Side-chain swaps in a minibinder for a WXG100 protein

The target is a WXG100 family type VII secretion target from Saccharopolyspora: MADDFYLDPDGMRAANQRIKTAHSEMEAAFDELSAELAELYGCWGNDDVGKAFEENYKEPEKNIKEGSKGILDGVDELTGSLDEAVDEFVEVDEQNRRNVENTGYES

The starting binder has 81 residues: LKHEVEKVQRSIKKLQEELKDSDEPKDKAIRMRLKIASKMINFVGILVEKEKDMPQDLPLLTSMANFVANLVAVIAELANN

Predicted complex (target, then binder):
């Protein structure tokens, strides 16, 4: 039955840490991309060809910027929720251990 | 999707190599547009590489790669003008 199911809190925290590390690396890459694109802004020229490029650049830029932020925010929420779930499990498990000790030690 | 990202990267590199030695103002502008596309697709490639370590939205990543591919196609078309 599900009552013998065991969570491995340390294993779950380790897996969550790997996700957090990947998230930090992606955040750094996103910040670097944002800085590089800002540095290059307007470099494409102000003639008709440059303006045509700019019109075609807007959608890719918006898609990558907003999509990446959505991924990063979702992962941040996931890792936070996972840590909270593990914390709650550990707290309940600690309380159950104390309850068994108090009940069984009367002798 | 990794294959699609690499295909876009190769297309950019080919165009960049064709223009790397030109000092014409037109070609310099094309190189800068290609540099922007290169930065964008390389970033998408980083996101794809993190798939194994992080929940990913594969349709969204595919959309990002396709948008950059279309941008590269536009750069090439505009270079003929």
């Amino acid at each position: 039955m599900a009552d013998d199911f065991y969570l491995d809190p340390d294993g779950m925290r380790a897996a969550n840490q790997r996700i957090k590390t990947a998230h930090s690396e992606m955040e750094a890459a996103f910040d670097e991309l944002s800085a590089e694109l800002a540095e290059l802004y307007g470099c494409w020229g102000n003639d008709d060809v440059g303006k045509a490029f700019e019109e075609n650049y807007k959608e890719p830029e918006k898609n990558i910027k907003e999509g990446s932020k959505g991924i990063l925010d979702g992962v941040d929420e996931l890792t936070g929720s996972l840590d909270e779930a593990v914390d709650e499990f550990v707290e309940v498990d600690e309380q159950n251990r104390r309850n068994v000790e108090n009940t069984g030690y009367e002798s | 999707l990794k294959h699609e990202v690499e295909k876009v990267q190769r297309s950019i590199k080919k165009l960049q190599e064709e223009l790397k030695d030109s000092d014409e103002p037109k070609d310099k502008a094309i190189r800068m547009r290609l540099k922007i596309a290169s930065k964008m697709i390389n970033f998408v490639g980083i996101l794809v590489e993190k798939e194994k370590d992080m929940p990913q939205d594969l349709p969204l990543l595919t959309s990002m790669a396709n948008f950059v591919a279309n941008l590269v196609a536009v750069i090439a078309e505009l270079a003929n003008n």

The binder's second and third helices lie against a largely nonpolar stretch of the target's helices, including Met26, Leu33, Leu40, Phe53, Tyr57, Ile64 and Ile71. Polar target residues border it, and a loop carrying Cys43, Trp44 and Asp47 lies at one end. All structures and effects on binding described here come from computer prediction, not from experiment.

Every swap is made in the binder. Each variant is built on and compared with the baseline, the best design up to that point.

1. How does binding shift, if at all, with valine in place of Gln56? Predicted binding shifts upward, and the variant becomes the baseline. On the third helix, glutamine only grazes target Met26 and Ile71, and valine only grazes Ile71. A small nonpolar side chain may suit these surroundings, but such faint contacts explain little.

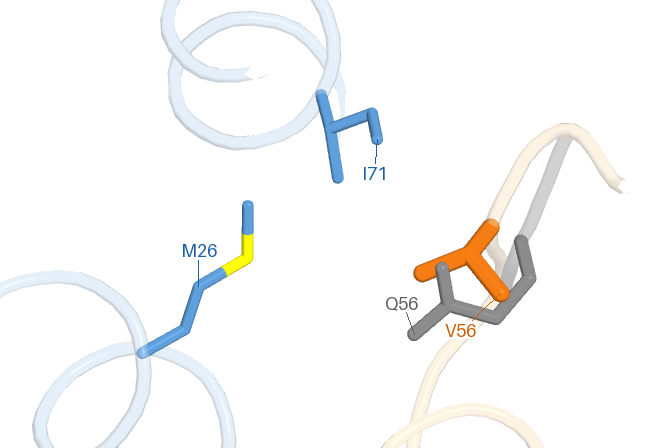
Valine (orange) in place of Gln56 (gray), with target Met26 and Ile71 (blue). Each close-up shows one of several predicted models, with close polar atoms joined by dashes; only those that persist from model to model count as bonds in the text.

2. Does isoleucine in place of Leu60 favour or disfavour binding? It favours binding in the prediction and is kept. Both side chains rest against target Gly67 and Ile71 from the third helix. Isoleucine's branching may fit better, though the unchanged partners offer no clear reason.

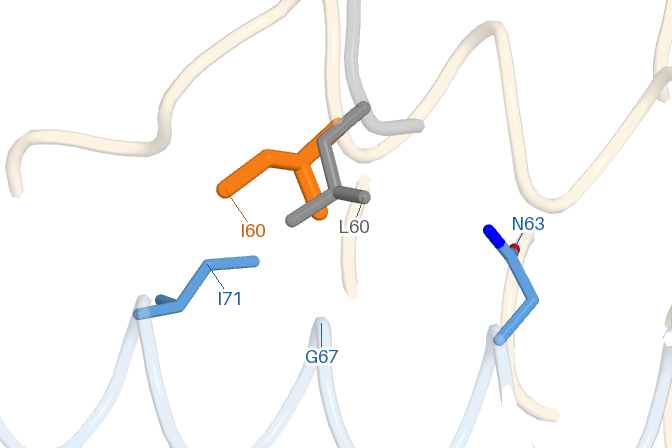
Isoleucine in place of Leu60, with target Asn63, Gly67 and Ile71.

3. Would a variant with leucine in place of Met32 and tyrosine in place of Asp57 outcompete the baseline? No, it is predicted to lose by a wide margin. In the baseline, Met32 on the second helix touches target Cys43, while Asp57 on the third has no lasting partner. The variant cannot be placed reliably on the target, and this pairing does not show which swap is responsible.

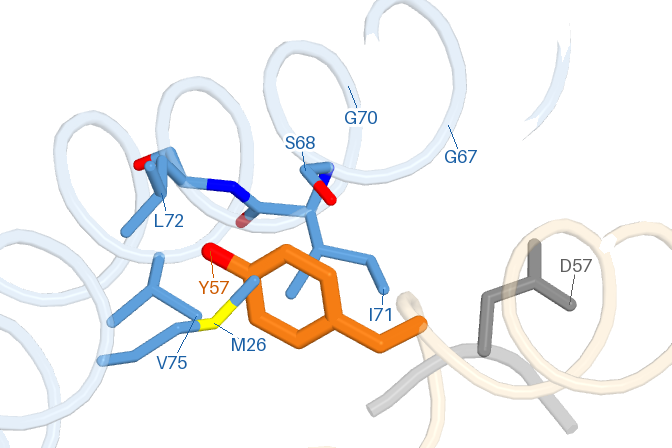
Tyrosine in place of Asp57, overlaid on the earlier pose, with target Met26, Ile71 and Val75.

4. What happens to binding with tyrosine in place of Lys39, histidine in place of Met40 and leucine in place of Pro55? Modelled binding falls sharply. Tyr39 reaches target Leu37 and Leu40 but gives up lysine's salt bridge to Glu36. His40 hydrogen-bonds to target Tyr57 but loses methionine's packing against Pro60 and Ile64. Leu55 leaves target Leu78 and only brushes Ile19. A polar ring at the largely nonpolar centre may be costly, although no swap is isolated.

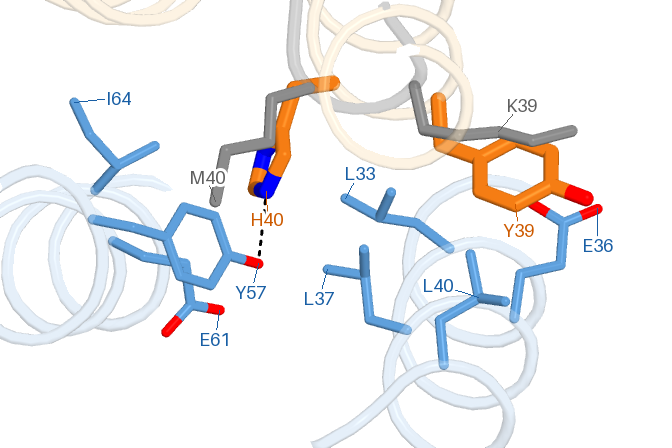
Histidine in place of Met40 and tyrosine in place of Lys39, with target Glu36, Leu37, Tyr57 and Ile64.

5. Is binding helped or hindered by tyrosine in place of Asp57 alone? It is strongly hindered in the prediction. Aspartate has no regular target contact, yet with tyrosine no dependable bound arrangement emerges. The contacts do not say why, but on this baseline the swap is enough to cause a loss like that of variant 3.

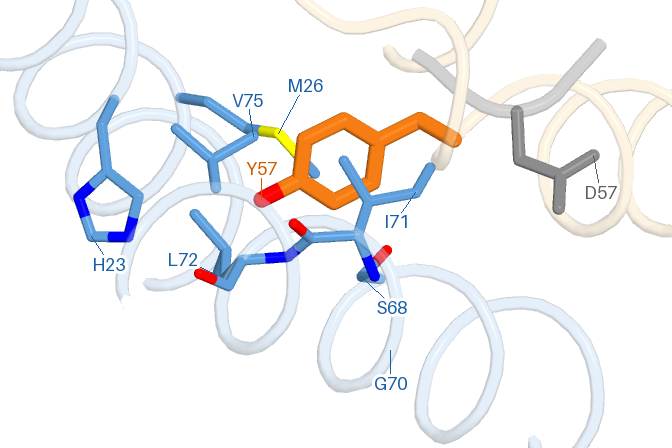
Tyrosine in place of Asp57, overlaid on the earlier pose, with target His23, Met26, Ile71 and Val75.

6. Would leucine in place of Glu51 give the binder an edge over the baseline? No, it would be expected to lose. Glutamate, late in the second helix, has no steady partner, whereas leucine meets target Met26 and Ile71. However, binder Met54 comes away from target Ala22, His23 and Met26, so the new packing may not repay what is lost.

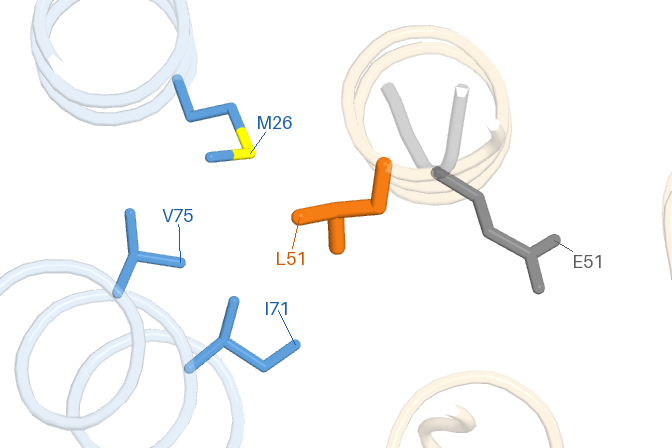
Leucine in place of Glu51, with target Met26, Ile71 and Val75.

7. Which way, if any, does binding move with leucine in place of Glu51, tyrosine in place of Asp57 and serine in place of Phe67? Computed binding moves upward, and all three swaps enter the baseline. Leu51 again meets target Met26 and Ile71 as binder Met54 withdraws. The binder's new Tyr57 lies against target Ile71 and Val75 and hydrogen-bonds to the Val75 backbone. On the third helix, Ser67 turns phenylalanine's packing against target Glu59 and Asn63 into hydrogen bonds, which plausibly suit that polar edge. Two swaps that hurt separately thus belong to a winning set, though serine's contribution cannot be separated from cooperation between them.

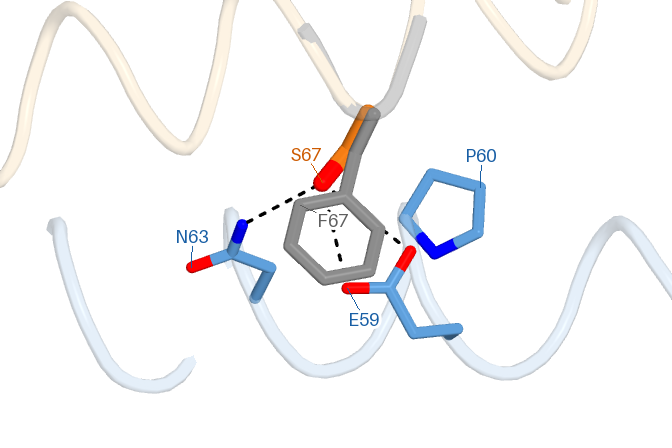
Serine in place of Phe67, with target Glu59, Pro60 and Asn63.

8. Do tryptophans in place of Leu51, Ser67 and Val68 favour or disfavour binding? They heavily disfavour predicted binding, leaving no trustworthy placement on the target. In the baseline, Leu51 sits against target Met26 and Ile71, Ser67 bonds to the polar edge, and Val68 skims target Pro60 and Ile64. Three bulky rings may be more than the interface can hold.

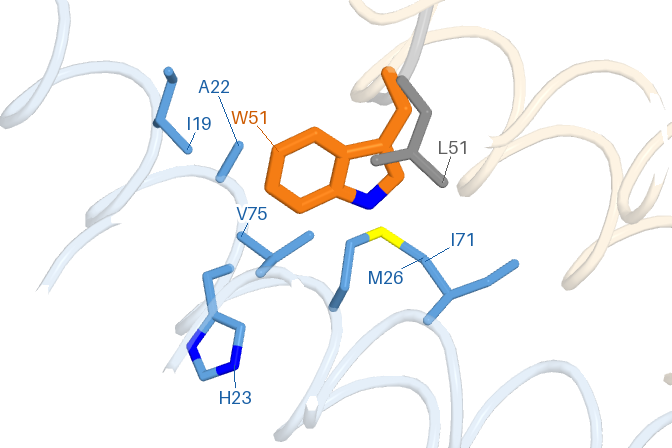
Tryptophan in place of Leu51, with target Met26, Ile71 and Val75.

9. Would lysine in place of Ala29, with methionine in place of Arg33, outcompete the baseline? Yes, the prediction suggests so, and both second-helix swaps are carried forward. Where alanine hardly reaches target Trp44, Lys29 packs against it, hydrogen-bonds to its backbone and forms a salt bridge with target Asp47. Met33 lacks arginine's bond to that backbone but keeps target Trp44 and Phe53 and adds Val49. The pair appears to divide the polar and nonpolar work, and neither earns the credit alone.

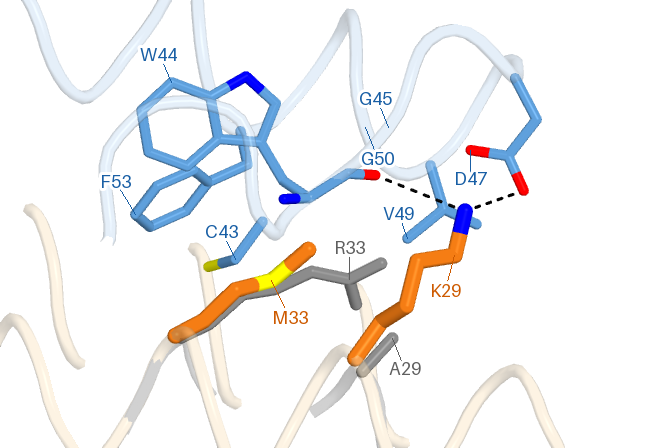
Methionine in place of Arg33 and lysine in place of Ala29, with target Trp44, Asp47, Val49 and Phe53.

10. How does binding respond to tyrosine in place of Phe43? Predicted binding stays about level, so the baseline stands. From the middle of the second helix, either ring contacts target Ala29, Phe30, Leu33 and Ile64. Tyrosine converts packing against target Ser68 into a hydrogen bond, perhaps just repaying the cost of taking its hydroxyl out of water.

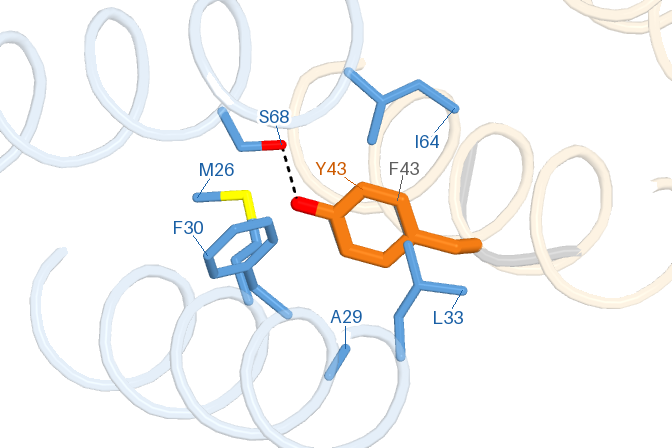
Tyrosine in place of Phe43, with target Phe30, Leu33, Ile64 and Ser68.

11. Does asparagine in place of Lys39 work for or against binding? It does neither in the model and is not kept. Asparagine still touches target Glu36 but loses the salt bridge and the contact with target Leu40. That bridge therefore seems dispensable, as charge pairs near water often are.

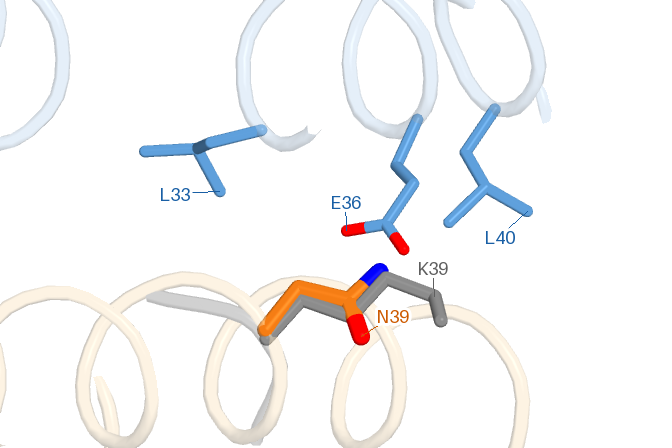
Asparagine in place of Lys39, with target Leu33, Glu36 and Leu40.

12. Would methionine in place of Phe43 beat the baseline? Probably not, as they are predicted to be evenly matched, and phenylalanine stays. Methionine retains target Ala29, Phe30 and Leu33 but misses Ile64 and Ser68, the latter now met by binder Leu47. An aromatic ring appears optional here.

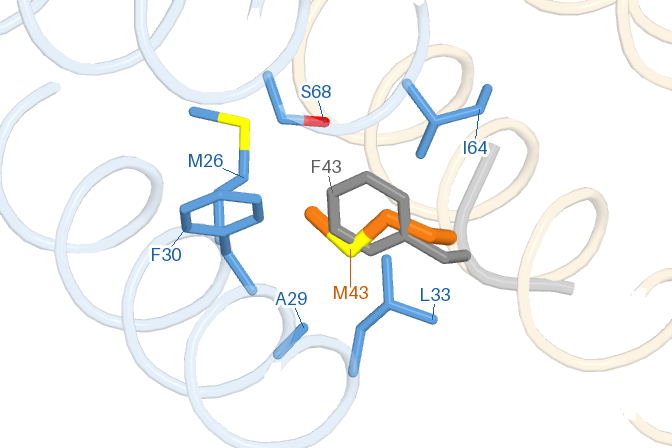
Methionine in place of Phe43, with target Ala29, Phe30 and Leu33.

13. How does binding shift with tryptophan in place of Met40 and arginine in place of Met64? It shifts far downward in the prediction. Trp40 spreads onto target Leu33, Glu61 and Lys65 and hydrogen-bonds to target Tyr57. Arg64, on the third helix, trades target Gly67 for Asn63. Meanwhile binder Phe43 and Val44 lose target Ile64. Crowding, a charge beside nonpolar surface, or both may outweigh the added contacts.

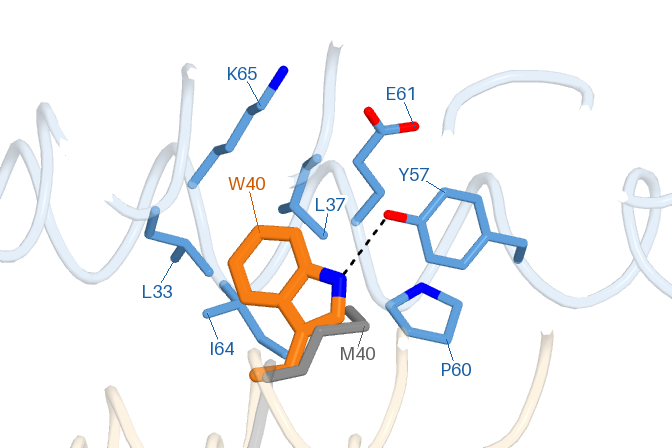
Tryptophan in place of Met40, with target Leu33, Leu37, Tyr57 and Ile64.

14. Is binding favoured or disfavoured by arginines in place of Met33 and Lys50, plus leucine in place of Val68? Modelled binding is disfavoured. Arg50 preserves the salt bridge to target Glu25, and Leu68 settles against target Ile64. Arg33 regains the backbone of target Trp44, while binder Lys29 loses both that bond and its bridge to target Asp47. The two positive side chains may compete for the loop, although the other swaps could also matter.

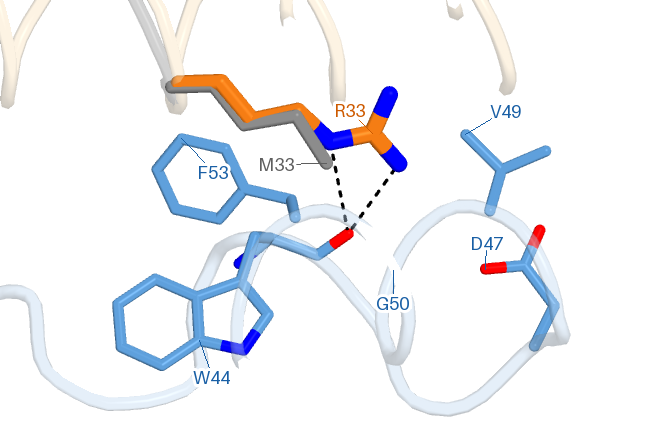
Arginine in place of Met33, with target Trp44, Asp47 and Phe53.

15. Would histidine in place of Phe43, with glutamate in place of Ser63, outcompete the baseline? Plausibly not, since they look about equal in the prediction, and neither swap is kept. His43 holds target Ala29, Phe30 and Leu33 and hydrogen-bonds to Ser68. On the third helix, Glu63 forfeits serine's hydrogen bonding to target Asn63. Both positions seem tolerant, unless opposing effects cancel.

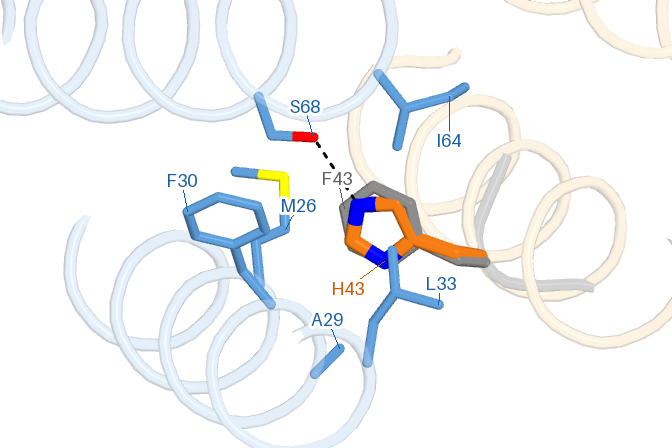
Histidine in place of Phe43, with target Ala29, Phe30, Leu33 and Ser68.

16. Does binding move with glutamine in place of Met32? Computed binding hardly moves, and methionine remains. Both side chains lie against target Cys43, suggesting that a polar chain of similar length can serve here.

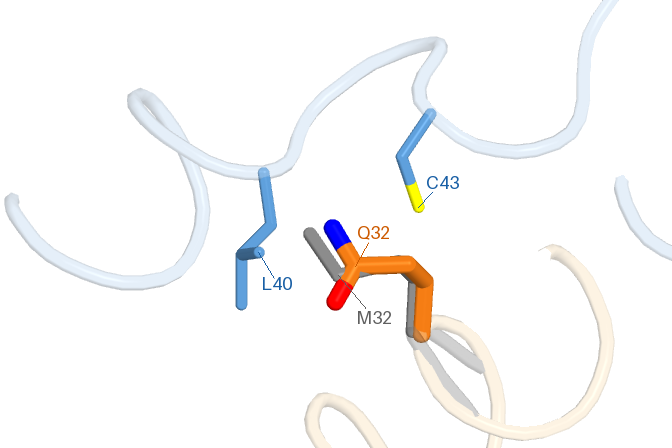
Glutamine in place of Met32, with target Leu40 and Cys43.

17. Do lysine in place of Met32 and phenylalanine in place of Met33 help or hinder binding? They are predicted to hinder it greatly. The binder shifts on the target, with Lys32 moving from target Cys43 to Leu40 and Phe33 reaching across to target Leu37 and Tyr57. Binder Lys29 loses its hold on target Trp44 and Asp47. The rigid ring may push the helix out of register, but the new charge could contribute.

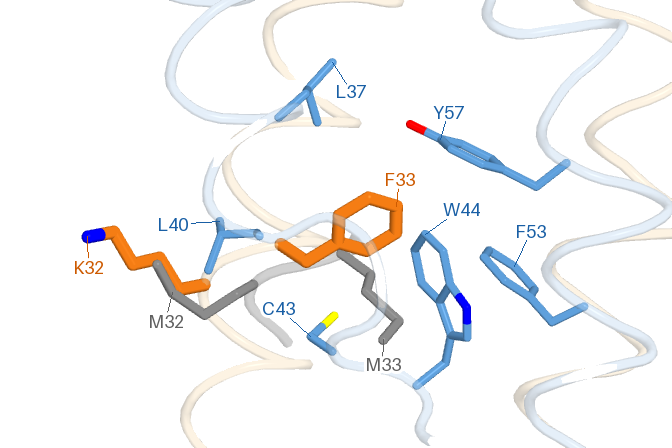
Phenylalanine in place of Met33 and lysine in place of Met32, with the old binder overlaid on the new pose beside target Leu40, Cys43, Trp44 and Phe53.

18. Would glutamine in place of Ile36, with phenylalanine in place of Leu71, win out over the baseline? No, it is expected to lose heavily. On the third helix, Phe71 keeps leucine's partners, target Phe53, Asn56, Tyr57 and Pro60. On the second, Gln36 stays among target Leu40, Phe53 and Tyr57, but both it and binder Met33 lose target Trp44. Burying an amide in this oily cluster is a plausible cost, though the larger ring may share the blame.

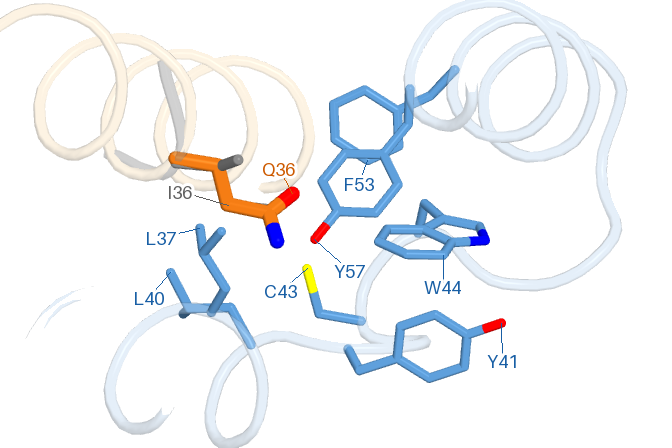
Glutamine in place of Ile36, with target Leu40, Trp44, Phe53 and Tyr57.

19. What shift in binding, if any, follows from glutamine in place of Lys50? Essentially none is predicted, so lysine stays. Glutamine keeps target Met26, adds Ala22 and replaces the salt bridge to Glu25 with a hydrogen bond. A neutral polar partner seems sufficient.

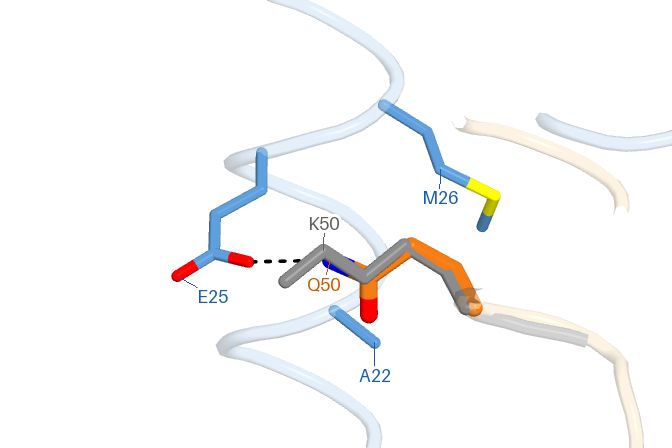
Glutamine in place of Lys50, with target Ala22, Glu25 and Met26.

The best design overall is variant 9, predicted to bind far better than the start. It carries Lys29, Met33, Leu51, Val56, Tyr57, Ile60 and Ser67: LKHEVEKVQRSIKKLQEELKDSDEPKDKKIRMMLKIASKMINFVGILVEKLKDMPVYLPILTSMANSVANLVAVIAELANN

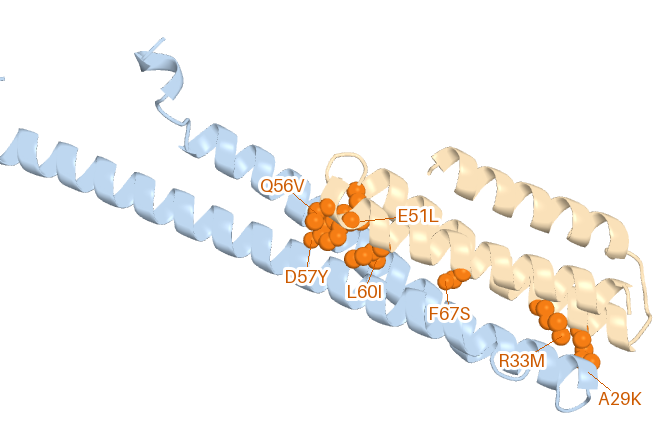
The final complex, with the target pale blue, the binder pale orange and side chains that differ from the start as orange spheres.

Against this target, the predictions favour a nonpolar centre of moderate bulk. Binder Ile36, Met40, Met64 and Leu71 cover the surface around target Phe53, Tyr57 and Ile64, and every variant that alters them fares far worse, though always with several swaps at once. At the target's Trp44 loop, the preferred pairing is a positive Lys29 with a flexible, nonpolar Met33. Near target Ile71, the branched Val56 and Ile60 each help. Binder Leu51 and Tyr57 extend that packing, but come out ahead only in the set that includes the small, polar Ser67 facing target Glu59 and Asn63.

The predictions leave more freedom elsewhere in the binder. Position 43 accepts phenylalanine, tyrosine or methionine, and positions 32, 39 and 50 accept neutral amides. They discourage combinations that bring large rings or polar groups into the centre, or that pull Lys29 off the target loop, even when those changes add contacts.